Researcher: How can a small helical binder cover a mostly helical surface where hydrophobic side chains lie among polar and charged ones? The target is a YbaB/EbfC DNA-binding family protein from Micromonosporaceae.

Target sequence: MAEFPMGEFGASTEQFVASWTAGISEHAAKTQALSDRVASMSATADGAQGAVRVTVASTGAMTDLRLDDRVLHWRADEIAATVLAVMRQAQGRLAAQVAEVAAETVGADSETARAVVGSYATRFPEVPEQDDPGYGGWGGRGR

Starting 68-residue minibinder: SEFREILKAGVEADMRKQYEFFKKHFSGLSEERRERIFSRDRALFKKQMIEVVGFTEEEAERFIKSLE

The two are predicted to dock like this:
Amino acid sequence: MAEFPMGEFGASTEQFVASWTAGISEHAAKTQALSDRVASMSATADGAQGAVRVTVASTGAMTDLRLDDRVLHWRADEIAATVLAVMRQAQGRLAAQVAEVAAETVGADSETARAVVGSYATRFPEVPEQDDPGYGGWGGRGR
Amino acid sequence: SEFREILKAGVEADMRKQYEFFKKHFSGLSEERRERIFSRDRALFKKQMIEVVGFTEEEAERFIKSLE
Repeated sequence: MAEFPMGEFGASTEQFVASWTAGISEHAAKTQALSDRVASMSATADGAQGAVRVTVASTGAMTDLRLDDRVLHWRADEIAATVLAVMRQAQGRLAAQVAEVAAETVGADSETARAVVGSYATRFPEVPEQDDPGYGGWGGRGR
Repeated sequence: SEFREILKAGVEADMRKQYEFFKKHFSGLSEERRERIFSRDRALFKKQMIEVVGFTEEEAERFIKSLE
């Protein structure tokens, strides 16, 4: 004979449904906060001891490029390579900022944080800093 | 936007995790009764997904149905 006390499930059920529903509403609010903060983000990186500066928007798109007159003495391919390297640095900083904000809003262990952080990390992998020009790391050999 | 689609996927995954936890707690109930309980809060949940996360009506409805 199976005995299944519906009253006991009902009380526990109501408590869990209320907690689950409140959790959904809280997560939605935190997700909105994440969305709003990311939408207003930008990141800036410098290269070649400040001769090259790049700013990217929250999408990773370059929105500003500053070149010091020092670069006019470089080969064109060196300028281009440095600009691309600095852009990738700025994009890496953007991804790091997204990870911080995701942790602060939806929580680092949430699947929402993992999805957003993972997407940015895939699109904008971390790169070493390139603002130390004595090494020729972006155009040199024998380091 | 691409960012909004990434957010939607993450929220779906979190909500699915919470729903699976909920299902384990209700393992003594029939599937019909579990569905009835979920349906009581469905309108509020759908509204939150649309208004806060940016799901369309159809996206929200499809996701809720996929939780079965």

Modeller: We can rank a series of variants, each against the working design, the best so far. The structures are predictions, and the binding changes come from a computational model's assessment of them, not from measurement.

Researcher: What does changing binder arginine 33 to serine, in helix 2, do?

Modeller: The predicted effect is neutral, so the starting design stays. Neither side chain keeps a steady contact with the target, which probably explains the indifference.

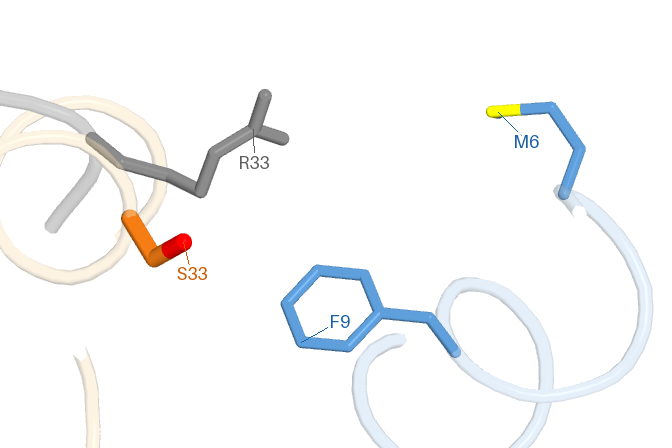
Arginine 33 to serine with target Met6 and Phe9, showing the old side chain in gray, the new in orange and target residues in blue. Only one of the repeated predictions is pictured each time, with dashes for its possible hydrogen bonds; the description keeps to bonds found in a majority of the models.

Researcher: And alanine 13 to histidine, in helix 1?

Modeller: That is predicted to impair binding. Both residues rest against target Glu111, but binder Lys17 loses its packing and salt bridge with that glutamate. The bulkier ring may get in the way of the charge pair.

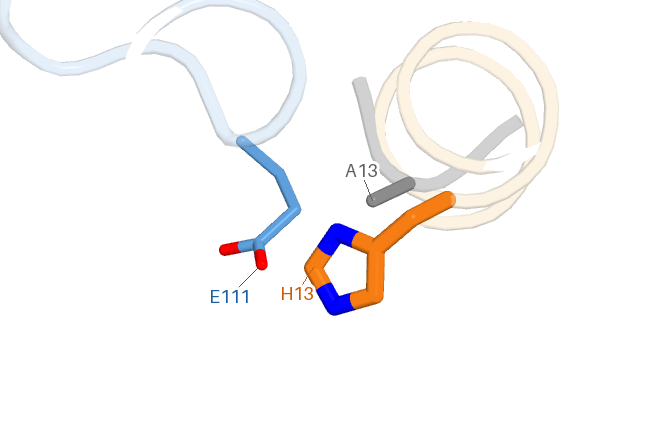
Alanine 13 to histidine, with target Glu111.

Researcher: Valine 11 to glutamate, in the same helix?

Modeller: The predicted effect is negative. Val11 lies against target His27 and Thr31, and its backbone hydrogen-bonds to Thr112. The glutamate design has no reliable pose, so I can only infer that partly burying a charge here is costly.

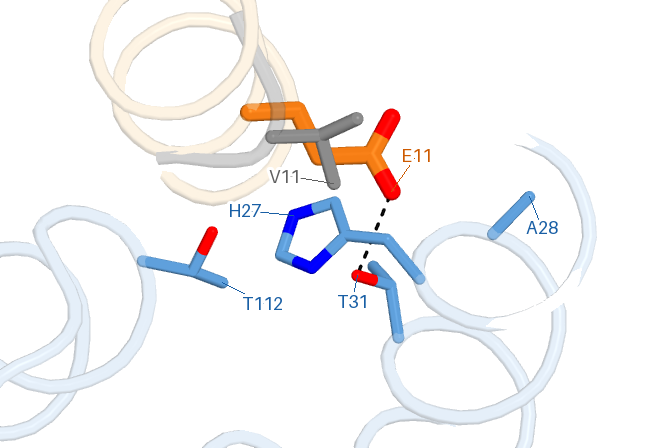
Valine 11 to glutamate, with target His27, Ala28, Thr31 and Thr112.

Researcher: What about leucine 7 to aspartate, one turn earlier?

Modeller: It is predicted to impair binding severely. Leu7 meets target Thr31, whereas the aspartate cannot be placed with confidence. A short, charged side chain is probably a poor substitute for a nonpolar one here, and aspartate also favors helices less.

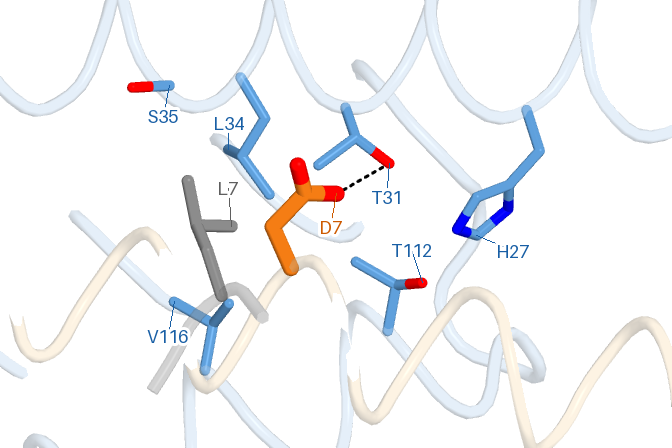
Leucine 7 to aspartate, with target residues including Thr31, Leu34 and Val116.

Researcher: Suppose helix 1 takes aspartate 14 to asparagine, methionine 15 to isoleucine and tyrosine 19 to tryptophan together.

Modeller: The combination has a negative predicted effect. Binder Asp14 hydrogen-bonds to target His27 and Thr112 and to the backbone of Glu111 and Thr112, while Asn14 merely touches His27. Ile15 loses methionine's contact with His27, and Trp19 meets target Trp20 as tyrosine does. The lost hydrogen bonds are a plausible cause, but no change is isolated.

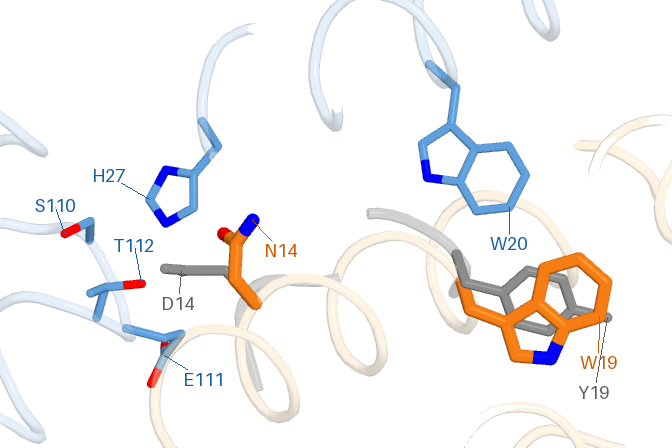
Aspartate 14 to asparagine and tyrosine 19 to tryptophan, with target Trp20, His27, Ser110, Glu111 and Thr112.

Researcher: In helix 2, isoleucine 37 to lysine?

Modeller: Predicted binding is about the same. Ile37 touches target Val17, while the lysine reaches Thr13 and the binder shifts. Binder Phe21 and His25 leave target Phe16 as binder Tyr19 meets it, so gains may offset losses.

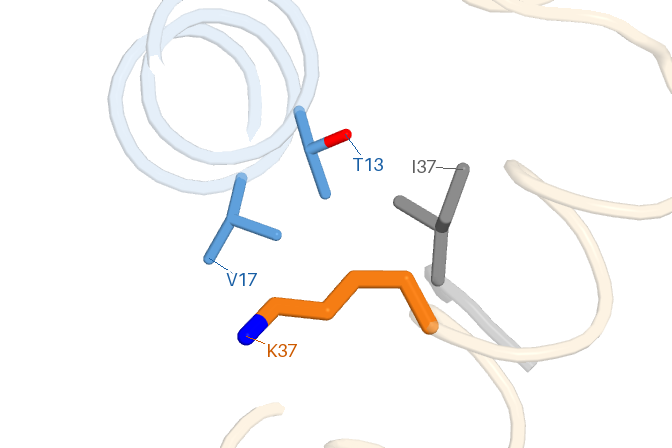
Isoleucine 37 to lysine, with target Thr13 and Val17 and the old binder overlaid on the new pose.

Researcher: What about aspartate 14 to glutamate alone?

Modeller: The predicted effect is neutral. The longer side chain gives up the hydrogen bonds to target His27 and Thr112, but still touches His27 and Ser110 and bonds to the Glu111 backbone. Binder Arg40 also gains a salt bridge with the target's own Glu14. That, or the retained carboxylate, may compensate.

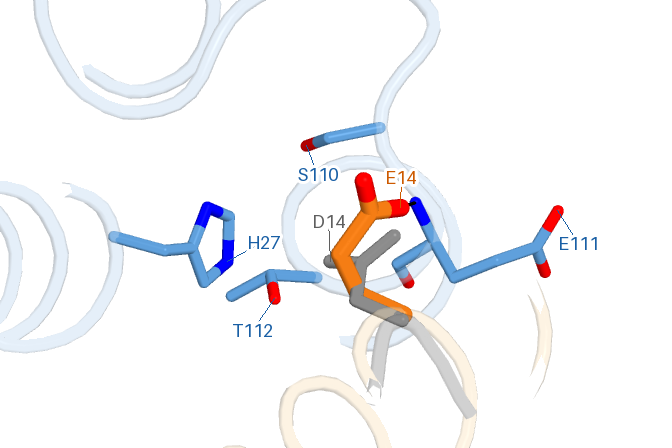
Aspartate 14 to glutamate, with target His27, Ser110, Glu111 and Thr112.

Researcher: And leucine 7 to valine?

Modeller: Binding is predicted to hold level, so we still have the starting design. Valine only grazes target Thr31, Ser35, Thr112 and Val116. Set beside the aspartate result, this suggests that nonpolar character matters more here than leucine's reach.

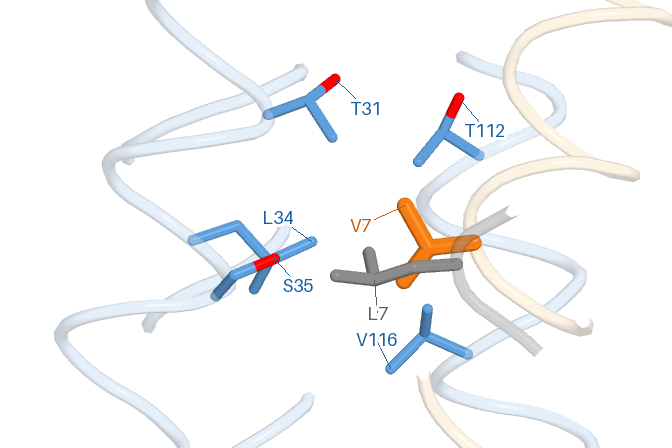
Leucine 7 to valine, with target Thr31, Leu34, Ser35, Thr112 and Val116.

Researcher: Next door, isoleucine 6 to alanine?

Modeller: This is predicted to improve binding, and it becomes the working design. Ile6 spans target Ala115, Val116 and Ser119. Alanine keeps only Val116, while binder Arg4 gains a hydrogen bond to target Ser35. A small, helix-favoring residue may let helix 1 settle more comfortably despite touching less.

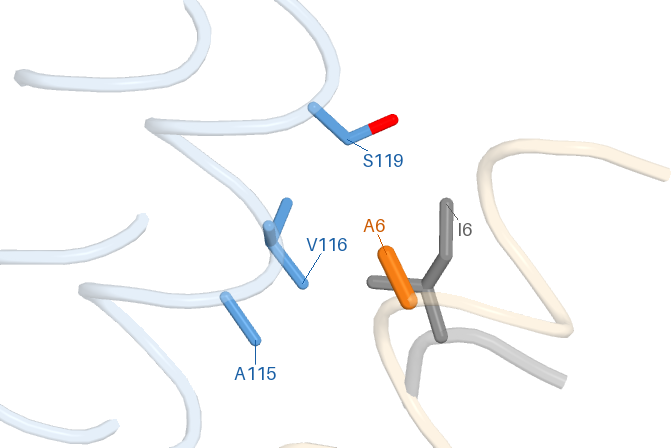
Isoleucine 6 to alanine, with target Ala115, Val116 and Ser119.

Researcher: With Ala6 in place, how does isoleucine 37 to lysine fare?

Modeller: Here the predicted effect is negative, so Ile37 stays. The lysine keeps the contact with target Val17 and adds Thr13. The contacts do not explain why the same change is neutral in one background and harmful in another.

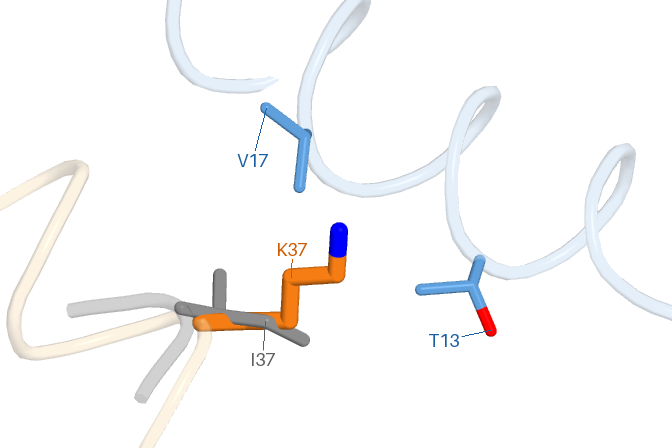
Isoleucine 37 to lysine, with target Thr13 and Val17.

Researcher: Glutamine 18 to histidine, in helix 1?

Modeller: Its predicted effect is positive, and the change is carried forward. Gln18 touches target Met1, at the tip of the chain, whereas histidine lies against Trp20. A ring meeting an aromatic side chain held on a helix plausibly makes a better-defined contact.

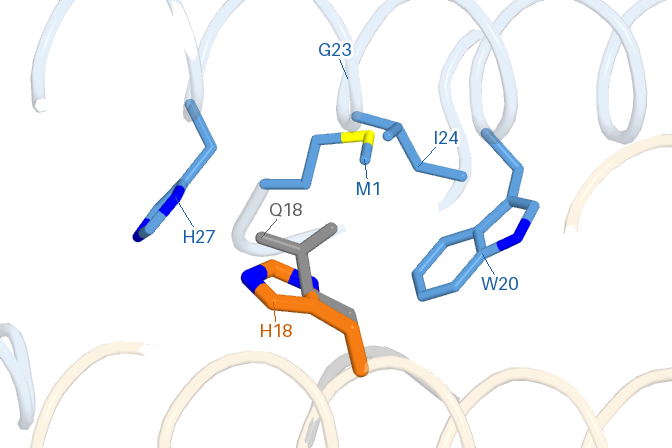
Glutamine 18 to histidine, with target Met1, Trp20, Gly23, Ile24 and His27.

Researcher: One turn along, phenylalanine 22 to alanine?

Modeller: The change is predicted to improve binding and joins the working design. Alanine still touches target Trp20, and binder Phe21 and Phe26 now reach it too, although binder Met15 leaves target His27. Removing a bulky ring may give its neighbors room around the tryptophan.

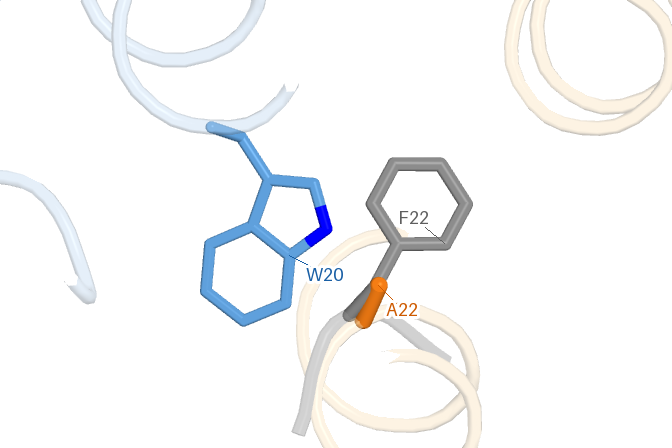
Phenylalanine 22 to alanine, with target Trp20.

Researcher: What if leucine 7 to valine and phenylalanine 26 to leucine, in helix 1, accompany phenylalanine 45 to methionine, in helix 2?

Modeller: Together they are predicted to improve binding, and all are kept. Val7 only brushes target Thr31 and Val116, against which leucine packs. Leu26 retains target Phe16 and Val17 but not Trp20, and Met45 takes over the contact with Ile24. Smaller or more flexible nonpolar groups may fit better, but no single change can take the credit.

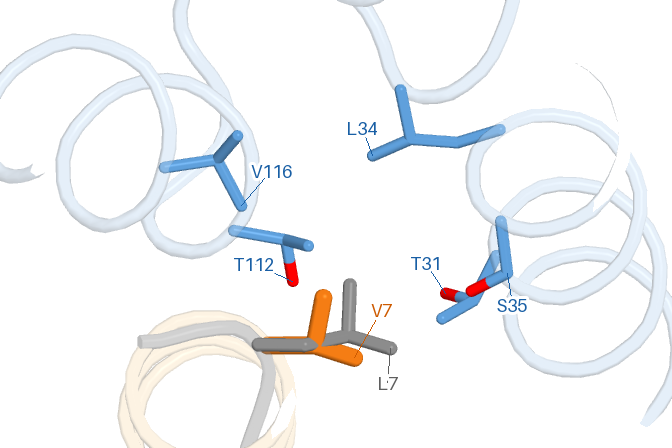
Leucine 7 to valine, with target Thr31, Leu34, Ser35, Thr112 and Val116.

Researcher: And glycine 10 to serine, aspartate 14 to threonine and phenylalanine 38 to isoleucine?

Modeller: The predicted effect is strongly negative, so none is kept. In the working design, Gly10's backbone hydrogen-bonds to target Thr112, Asp14 makes its hydrogen bonds nearby, and Phe38 on helix 2 meets target Trp20. The new design has no trustworthy pose. Both the polar and aromatic patches may suffer, but the causes cannot be separated.

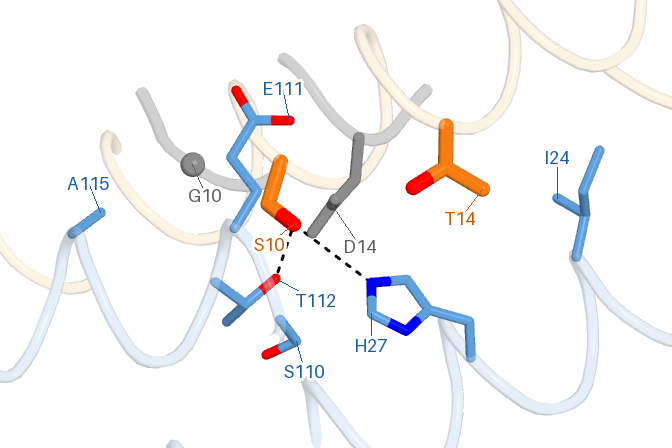
Aspartate 14 to threonine and glycine 10 to serine, with target residues including His27, Glu111 and Thr112.

Researcher: Along helix 1, phenylalanine 3 to leucine, alanine 13 to serine and alanine 22 to glycine?

Modeller: They leave predicted binding essentially unchanged and are not adopted. Leu3 keeps target Val38 and Val116 but loses Ser35, and Ser13 still meets Glu111. Gly22 only skims target Phe16 and Trp20, which alanine rests against. Binder His18 gains contact with target Ile24, perhaps offsetting the losses.

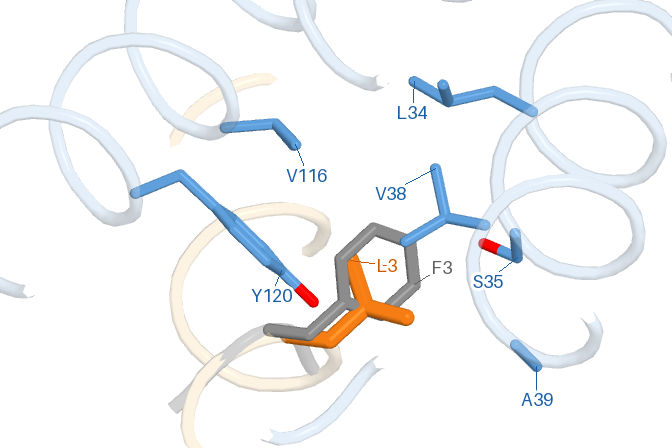
Phenylalanine 3 to leucine, with target residues including Ser35, Val38 and Val116.

Researcher: Glutamine 48 to glutamate, in helix 2?

Modeller: The predicted effect is neutral, and Gln48 stays. Both residues lie against target Ser25 and Ala28, and glutamate adds a hydrogen bond to Ser25. That bond may only repay the cost of drawing a charge partly out of water.

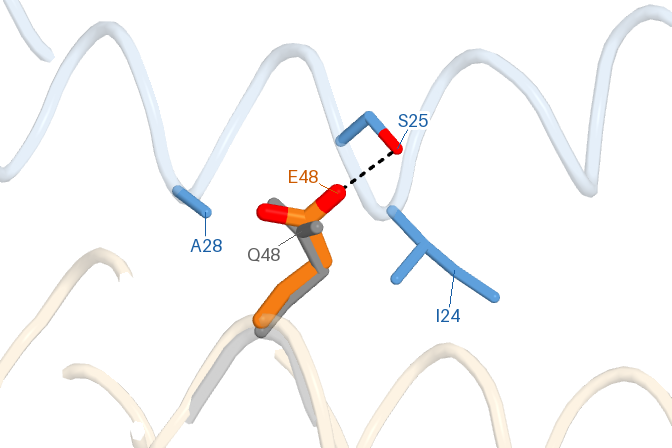
Glutamine 48 to glutamate, with target Ile24, Ser25 and Ala28.

Researcher: Which design ranks best overall?

Modeller: The one carrying Ala6, Val7, His18, Ala22, Leu26 and Met45. It is predicted to bind far better than the start, and its interface is modelled with confidence.

Final sequence: SEFREAVKAGVEADMRKHYEFAKKHLSGLSEERRERIFSRDRALMKKQMIEVVGFTEEEAERFIKSLE

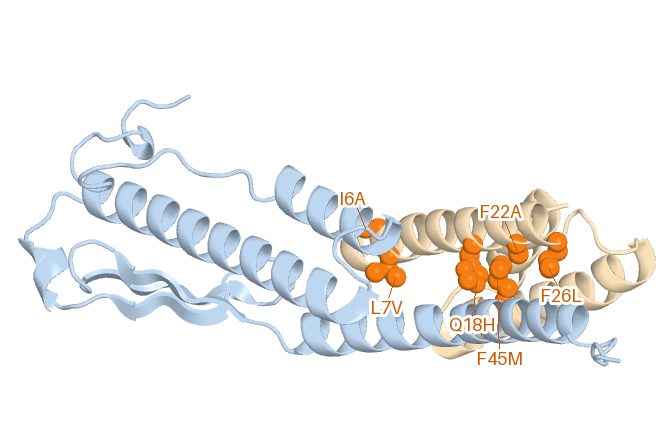
The final complex, with the target pale blue, the binder pale orange and side chains that differ from the start as orange spheres.

Researcher: So what does this target want from a binder?

Modeller: The predictions favor a polar anchor flanked by nonpolar packing. The anchor is a carboxylate at binder position 14, aspartate or glutamate, facing target His27 and the stretch from Ser110 to Thr112. Beside it, the backbones of binder Gly10 and Val11 bond to target Thr112, and binder Lys17 pairs with target Glu111.

Toward target Val116, they favor a hydrophobic residue at binder position 3, a small one at 6 and a nonpolar one at 7. Around target Phe16, Val17, Trp20 and Ile24, they favor histidine at binder position 18, a small residue at 22 and hydrophobic side chains at 26, 37, 38 and 45, though the evidence for 26, 38 and 45 comes from contacts and combined changes.

They argue against acidic residues at binder positions 7 and 11 and histidine at 13, and lysine at 37 is neutral at best. Both designs lacking the carboxylate at 14 fare worse, although each carries other changes too.